# Designing a nanobody against a Pseudomonas RNase A-like domain

The starting design is a 113-residue nanobody (VHH) set against an RNase A-like domain-containing protein from Pseudomonas. The target sequence may be just one domain of that protein.

Target sequence: MIEKHIGRTDAQLAQRLDAEPHIPAASTFPDRSTAELSAARALAANERRIEKFLAGKKEKTTIRHTFTQPVGTSLLNGRTDYLPASKVLLVLKKDQQKPMGYFLLTGFPEV

Starting design: EVQLVESGGGVVQPGGSLRLSCVASRITFKTFVMAWYRQTPGNQRDWLATIYSLGVTFYADSVKGRFTVSRDNAKNTVYLQMNSLRPEDTALYYCRDLIRDYWGQGTLVTVSS

Predicted starting complex, target first:
Amino acid sequence: MIEKHIGRTDAQLAQRLDAEPHIPAASTFPDRSTAELSAARALAANERRIEKFLAGKKEKTTIRHTFTQPVGTSLLNGRTDYLPASKVLLVLKKDQQKPMGYFLLTGFPEV
Amino acid sequence: EVQLVESGGGVVQPGGSLRLSCVASRITFKTFVMAWYRQTPGNQRDWLATIYSLGVTFYADSVKGRFTVSRDNAKNTVYLQMNSLRPEDTALYYCRDLIRDYWGQGTLVTVSS
Repeated sequence: MIEKHIGRTDAQLAQRLDAEPHIPAASTFPDRSTAELSAARALAANERRIEKFLAGKKEKTTIRHTFTQPVGTSLLNGRTDYLPASKVLLVLKKDQQKPMGYFLLTGFPEV
Repeated sequence: EVQLVESGGGVVQPGGSLRLSCVASRITFKTFVMAWYRQTPGNQRDWLATIYSLGVTFYADSVKGRFTVSRDNAKNTVYLQMNSLRPEDTALYYCRDLIRDYWGQGTLVTVSS
């Protein structure tokens, strides 16, 4: 679910790492518009990979895309400084009753 | 700007067949993923079938086995072959570019004795 990575404050990112001390980072897009545009661009950049995924047997796949400008903010586990994130990671899950044949299970910015 | 134009609708008896076409016109488009929808008055548009550029297809359960989507990339055309038509298939049929979110104006299919 991508929504927990939209519009989070610095305090919320730190709180997430406190609650989930095993994850490598907590990250956020600044707003829904940035999240949606970033996801759309990442999907468009990976069209052939997505079609291959849909034709194959895996139920989930990860796609990534790197932007020339930051698309979000990340707090790395063990750090106190908030870094600009220029990559996006999306997790797609198959669902043949969705028009695209999949839905976004989650997505977030990465450093 | 892309323009999608559906055609091939008409009146057909139950058990009959129709083939719908959707032509993408105006400037060269590589349509990556196209879908067919239908709509009856007062209802939302229902997704029917999807086809990706290299031929991967999916179908809604309601039409699986009766409808077949196909494409001719050289002609920028997507087709919907509808067999074993039933009165409940009566609707306005649309094609849609799922990435760019463009819709055609629709073609009417009426299944009636």

Residues are numbered sequentially along each chain, not by an antibody scheme. The structures and binding effects described here are model predictions, and experiments could show otherwise.

The nanobody spans a target helix and a neighbouring loop. Its CDR2 lies along the helix, hydrogen bonding to target Glu51 and touching target Leu54 and Ala55, while Phe32 of its CDR1 rests on target Glu47. The target loop, from Gln96 to Gly101, meets binder Trp47, Thr50, Phe58, Tyr59, Asp61 and Leu98. Binder Tyr52 touches both helix and loop.

Each trial makes one or more replacements in the reference, the best design so far, which at first is the starting design.

## Trial 1: T50M and F58Y

Q: What happens when T50M and F58Y are made together in CDR2?

A: The variant is expected to be a much weaker binder, and it has no reliable pose. In the reference, Thr50 hydrogen bonds to the backbone of target Pro99, and Phe58 lies against target Leu54, Gln96 and Gly101. Methionine lacks threonine's hydroxyl and tyrosine adds one, so either could disturb the fit.

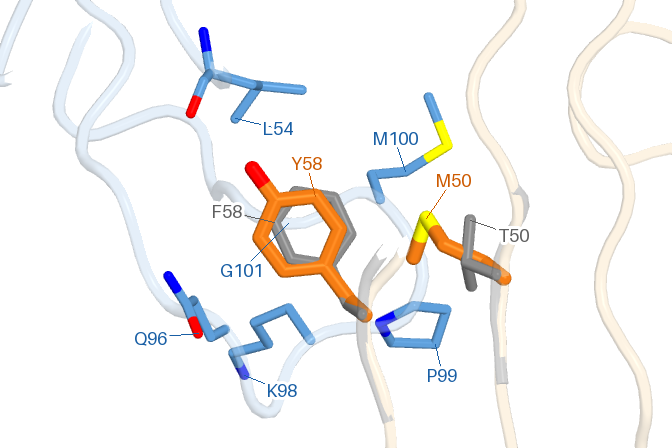
T50M and F58Y laid onto the reference pose near target Leu54, Gln96 and Pro99, with old side chains gray, new ones orange and target residues blue. Here and below, any dashes link polar atoms that lie close in one sampled model; some don't hold up in repeat predictions, and the text doesn't count them.

## Trial 2: V56I

Q: How does a slightly larger side chain fare at CDR2 position 56?

A: V56I scores about level with the reference, so valine stays. Valine touches target Glu51 and Ala55 and bonds to Glu51 through its backbone. Isoleucine touches target Leu54 and Ala55 instead, apparently an even trade.

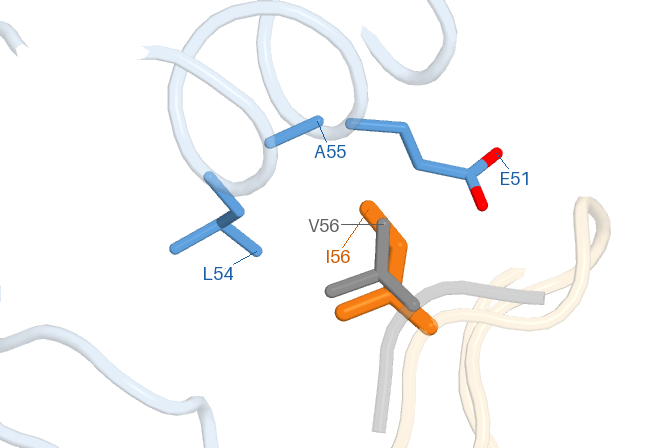
V56I beside target Glu51, Leu54 and Ala55.

## Trial 3: Y52F and L98F

Q: What do phenylalanines at CDR2 position 52 and CDR3 position 98 do?

A: The pair scores far below the reference, with no dependable placement on the target. Tyr52 ordinarily contacts target Glu51, Leu54 and Met100 and hydrogen bonds to the Met100 backbone, while Leu98 covers target Pro99 and Met100. Removing a hydroxyl or adding a bulky ring could each upset this region.

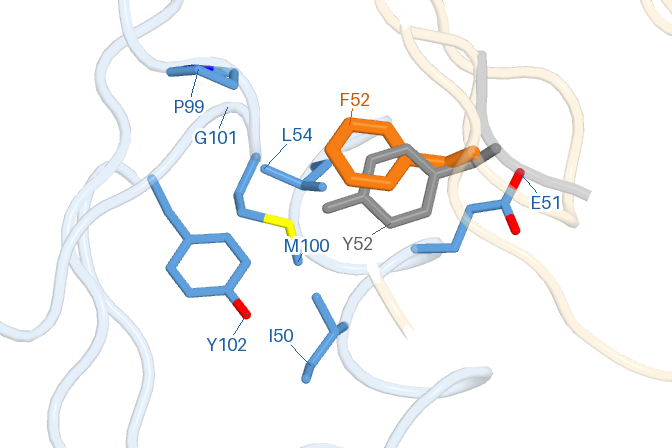
Y52F laid onto the reference pose, near target Glu51, Leu54 and Met100.

## Trial 4: Y52N and V56R

Q: How does CDR2 respond to asparagine at 52 and arginine at 56?

A: A much weaker binder is expected, and the pose is too uncertain to read contacts from. Asparagine is probably too short to span helix and loop as tyrosine does. Arginine also puts a long, charged chain where valine meets target Glu51 and Ala55, and the two effects cannot be separated here.

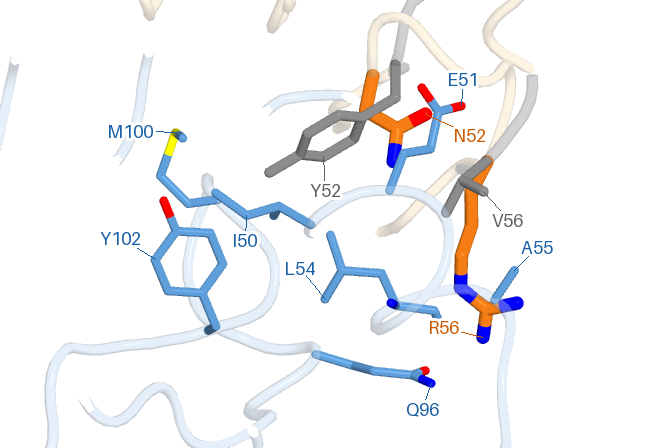
Y52N and V56R laid onto the reference pose, near target Glu51, Leu54, Ala55 and Met100.

## Trial 5: F32Y

Q: What comes of adding a hydroxyl to the CDR1 ring at position 32?

A: F32Y is expected to be a stronger binder and becomes the reference. Tyrosine keeps phenylalanine's packing against target Glu47 and adds a hydrogen bond to that residue's backbone. A ring with a polar tip seems to suit this charged stretch of helix, even though binder Asp61 loses its backbone bond to target Gln97.

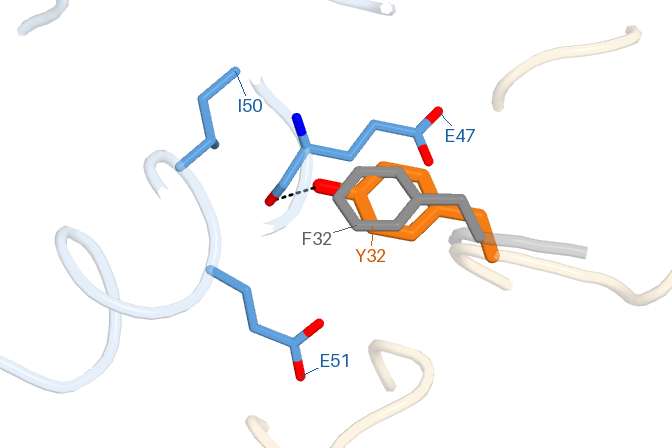
F32Y beside target Glu47, Ile50 and Glu51.

## Trial 6: L54G and I99P

Q: What is the effect of glycine at CDR2 position 54 with proline at CDR3 position 99?

A: This variant scores above the reference, and both replacements carry forward. Glycine gives up leucine's packing on target Glu51 but keeps the backbone hydrogen bond. Binder Val56 gains a backbone bond to the same glutamate, as Ser53 loses its bond. Ile99 only grazes target Met100, and proline makes no lasting contact. Glycine may ease the CDR2 turn or proline may stiffen CDR3, but neither is tested alone.

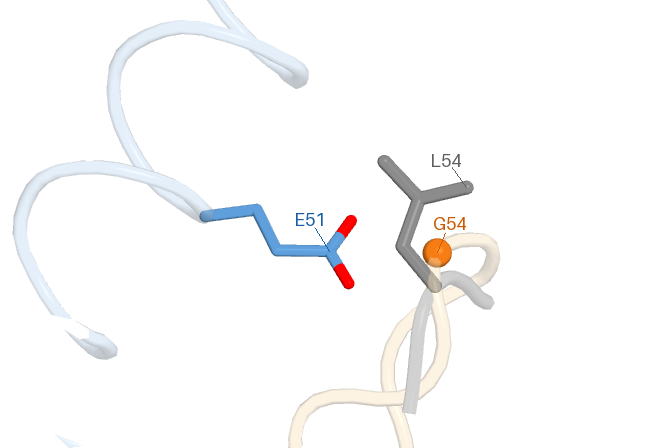
L54G next to target Glu51.

## Trial 7: Y52F

Q: What does Y52F do on its own?

A: It is expected to bind much more weakly. The ring still lies against target Glu51 and Leu54, but both the packing on target Met100 and the hydrogen bond to its backbone disappear. The hydroxyl probably helps tie this position to the target loop.

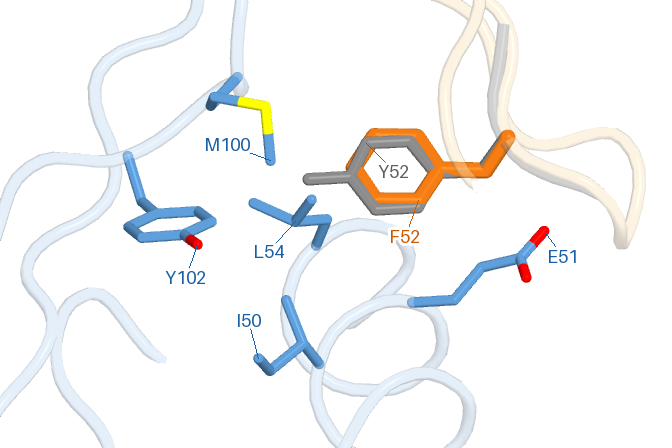
Y52F among target Ile50, Glu51, Leu54, Met100 and Tyr102.

## Trial 8: Y52K

Q: How does lysine fare at position 52, close to target Glu51?

A: Y52K scores far below the reference and yields no trustworthy pose. Lysine could in principle pair with the glutamate, but its flexible chain may be a poor substitute for a flat ring between helix and loop.

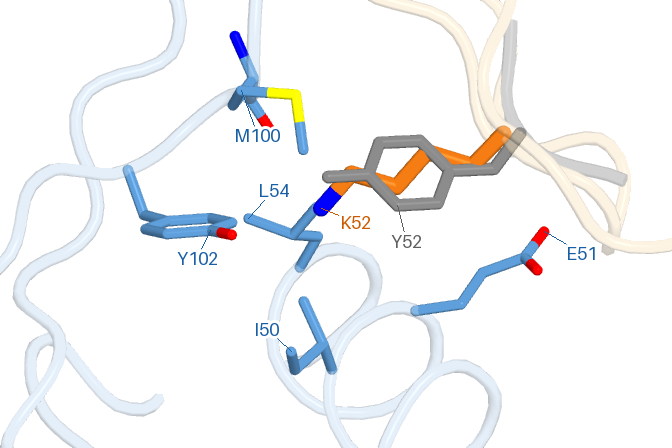
Y52K laid onto the reference pose, near target Glu51, Leu54 and Met100.

## Trial 9: Y52M

Q: What about a flexible, hydrophobic side chain at 52?

A: Y52M is expected to be a weaker binder. Like phenylalanine, methionine keeps target Glu51 and Leu54 but lets go of target Met100. The contacts do not explain why its decline is milder than phenylalanine's.

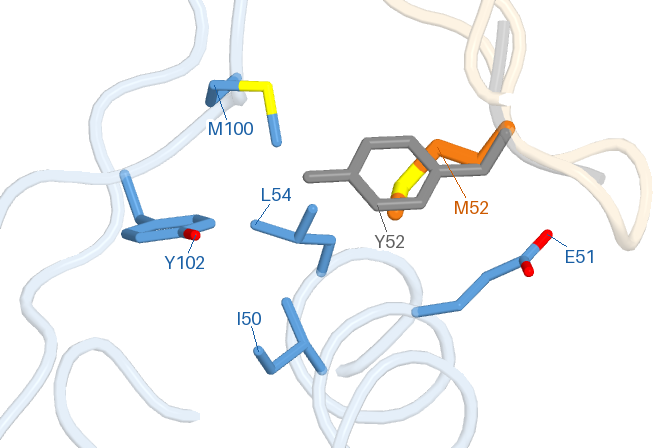
Y52M with target Glu51, Leu54 and Met100 nearby.

## Trial 10: Y52R

Q: And what does arginine do in the same place?

A: Y52R scores below the reference. Arginine keeps the helix packing and the bond to the target Met100 backbone, and it forms a salt bridge with target Glu51. However, it no longer packs on Met100, and binder Tyr32, Val33 and Gly55 each lose a contact. The hydrogen bond alone appears insufficient, so tyrosine's shape probably matters too.

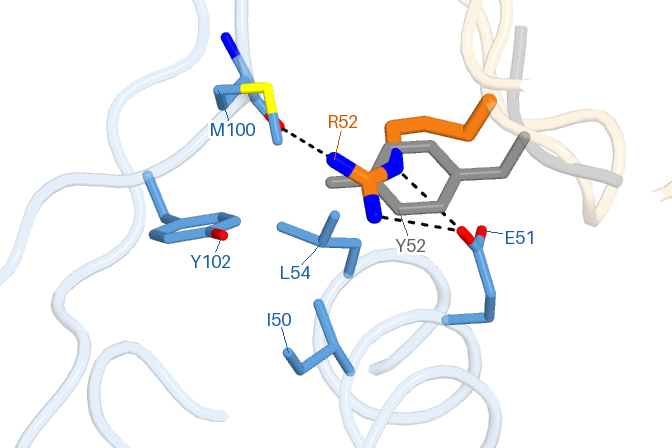
Y52R near target Ile50, Glu51, Leu54 and Met100.

## Trial 11: S53G

Q: What follows from removing the side chain at CDR2 position 53?

A: S53G is expected to be a stronger binder, making it the new reference. Serine and glycine both merely brush target Glu51, so the benefit may be indirect: binder Tyr32 now packs on target Arg48 and hydrogen bonds to Glu51. The gain comes despite binder Lys30 approaching the like-charged Arg48 and Tyr52 losing its packing on target Met100.

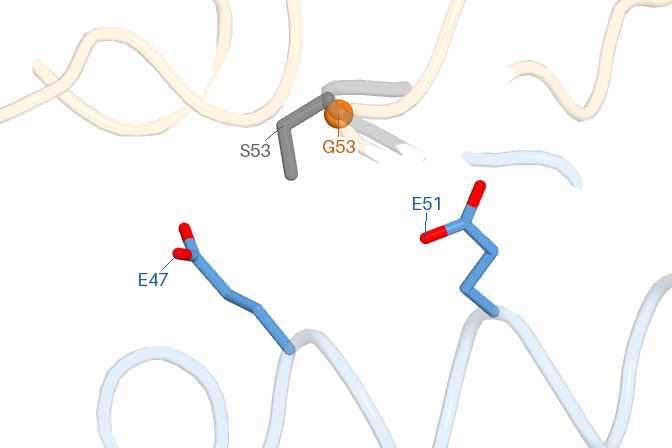
S53G near target Glu47 and Glu51.

## Trial 12: F58N

Q: How does a small polar residue compare with the ring at CDR2 position 58?

A: F58N scores much the same, and phenylalanine is kept. In the reference, the ring lies on target Pro99, Met100 and Gly101. Asparagine instead touches target Gln96 and hydrogen bonds to the backbones of target Gln96 and Lys98. The loop seems to accept either kind of contact.

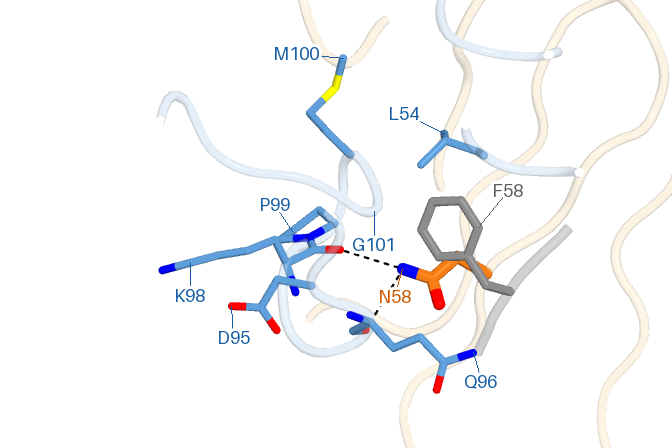
F58N beside the target loop, including Gln96, Lys98, Pro99 and Met100.

## Trial 13: V56R

Q: What does V56R do without a second replacement?

A: The variant is expected to be a weaker binder. Arginine keeps valine's contacts with target Glu51, reaches target Leu54 and Ala55, and bonds to the Leu54 backbone. These added contacts do not account for the decline. Since isoleucine is tolerated, a charged chain may be costly on this hydrophobic patch.

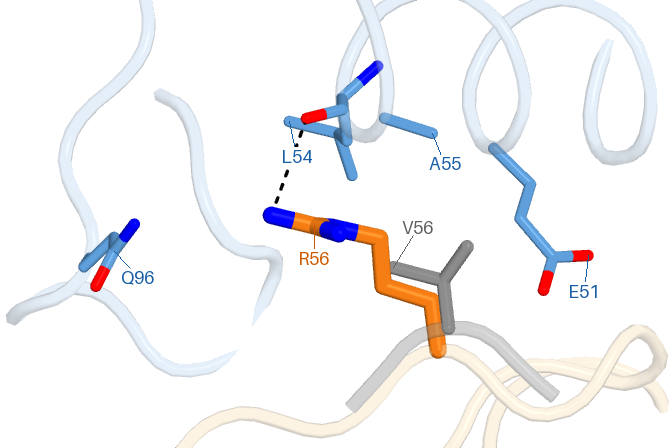
V56R beside target Glu51, Leu54, Ala55 and Gln96.

## Trial 14: Y59S

Q: What happens when Tyr59 in CDR2 shrinks to serine?

A: Y59S scores on a par with the reference and is not adopted. This position hydrogen bonds to target Gln97 through its backbone, which serine does just as tyrosine does.

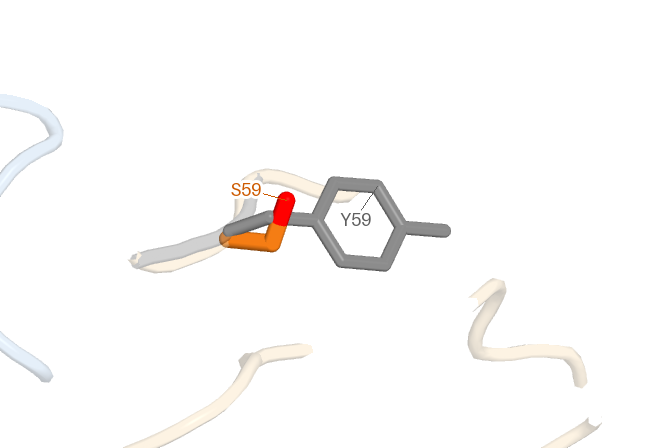
Y59S, with no target residue close enough to be drawn.

## Trial 15: G53Y

Q: How does a large ring fare at position 53?

A: G53Y is expected to bind about as well as the reference, so glycine remains. Tyrosine, too, hardly touches target Glu51. The earlier gain from S53G may therefore owe more to losing serine than to glycine's small size.

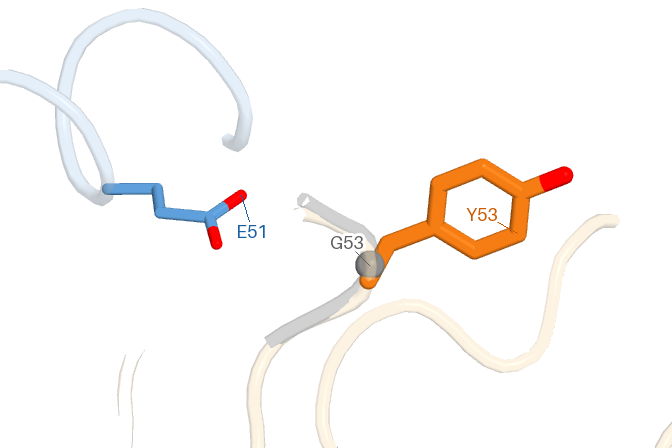
G53Y next to target Glu51.

## Trial 16: V33N and L98S

Q: What do polar residues do at CDR1 position 33 and CDR3 position 98?

A: Together they score far below the reference. Asn33 keeps valine's contact with target Met100 and adds a backbone bond to target Glu47. Ser98, however, loses leucine's packing on target Pro99 and scarcely reaches Met100, while binder Tyr32 loses target Arg48 and Glu51. Stripping hydrophobic cover from the loop is a plausible cause, though either replacement could be responsible.

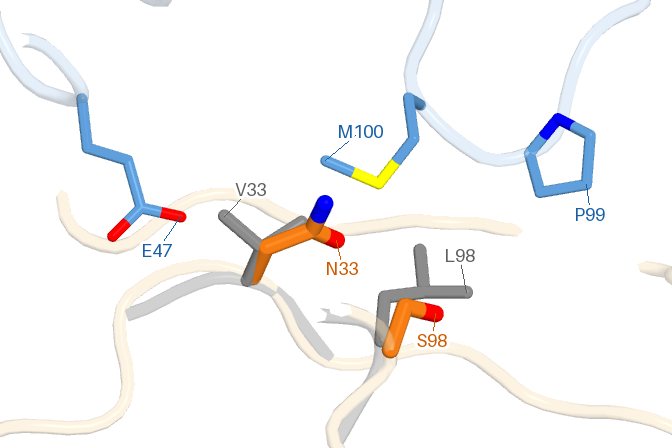
V33N and L98S near target Glu47, Pro99 and Met100.

## Trial 17: Y32Q and G54K

Q: What is the result of glutamine at 32 in CDR1 with lysine at 54 in CDR2?

A: A weaker binder is expected. Tyr32 lies across target Glu47, Arg48 and Glu51 and hydrogen bonds to Glu51, whereas glutamine holds no stable contact. Lys54 keeps glycine's backbone bond to Glu51 and adds packing there. The missing ring is the likelier cause, but the pairing leaves that unproven.

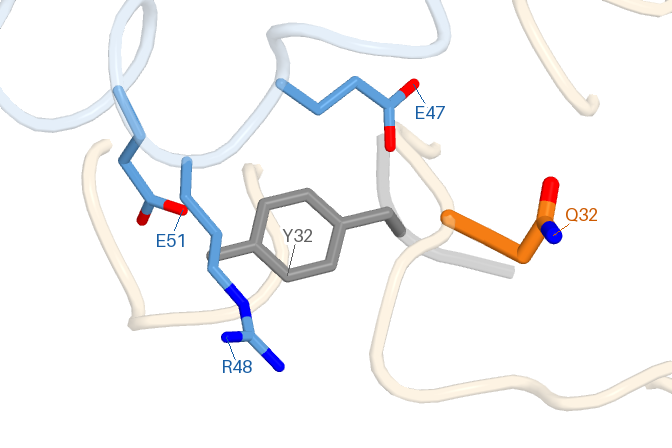
Y32Q near target Glu47, Arg48 and Glu51.

## Trial 18: Y59F

Q: What does removing the hydroxyl from binder Tyr59 do?

A: Y59F scores about even with the reference, which stays unchanged. The backbone bond to target Gln97 persists, as it does with serine, suggesting that this side chain contributes little.

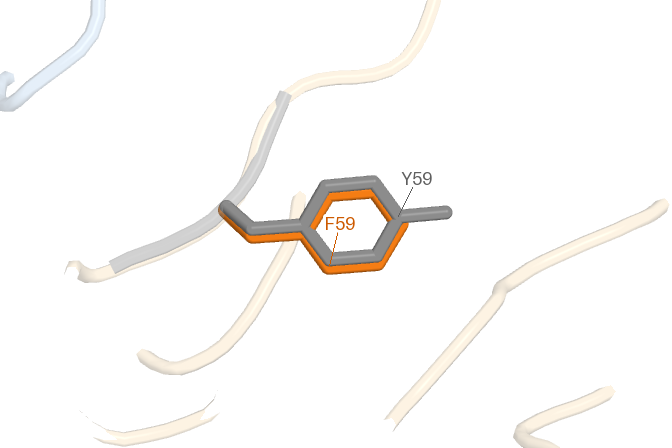
Y59F, with no target residue near enough to appear.

## The final design

The best design overall is the one from trial 11, carrying F32Y, S53G, L54G and I99P. It is expected to be a much stronger binder than the starting design, and its interface is predicted with confidence.

Final design: EVQLVESGGGVVQPGGSLRLSCVASRITFKTYVMAWYRQTPGNQRDWLATIYGGGVTFYADSVKGRFTVSRDNAKNTVYLQMNSLRPEDTALYYCRDLPRDYWGQGTLVTVSS

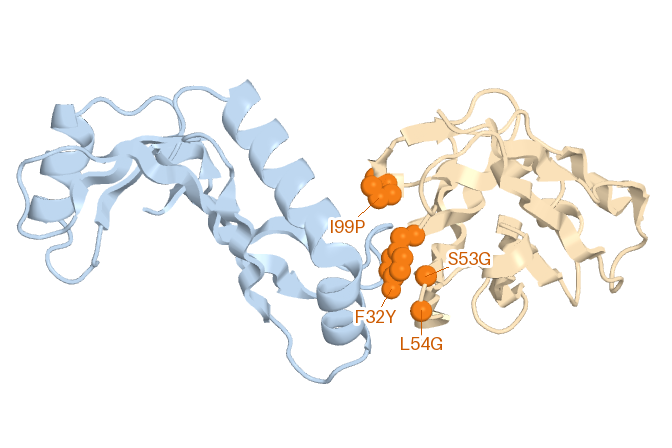
The whole final complex, with the target pale blue, the binder pale orange and the side chains that differ from the start as orange spheres.

## What this target wants from a binder

The predictions favor a binder that holds the helix around target Glu51 and the loop around target Pro99 and Met100 at once. Tyrosine at binder position 52 links the two, and every alternative tried scores lower. A second tyrosine, at 32, suits the charged helix surface formed by target Glu47, Arg48 and Glu51.

Binder positions 54 to 56 offer backbone hydrogen bonds to target Glu51, with glycine at 54 and 55 and a compact hydrophobic residue, valine or isoleucine, at 56. Glycine or tyrosine at 53 is preferred to serine. Against the target loop, the favored design keeps hydrophobic Val33, Trp47 and Leu98, with Thr50 and Asp61 supplying hydrogen bonds, although none of these is tested alone. There is more freedom at binder position 58, which accepts phenylalanine or asparagine, and at 59, which acts through its backbone.

The predictions argue against replacing Tyr52, placing arginine at 56, or making 33 and 98 polar together. They also disfavor the pairs T50M with F58Y and Y32Q with G54K. An added salt bridge or hydrogen bond is no assurance of stronger predicted binding on this surface.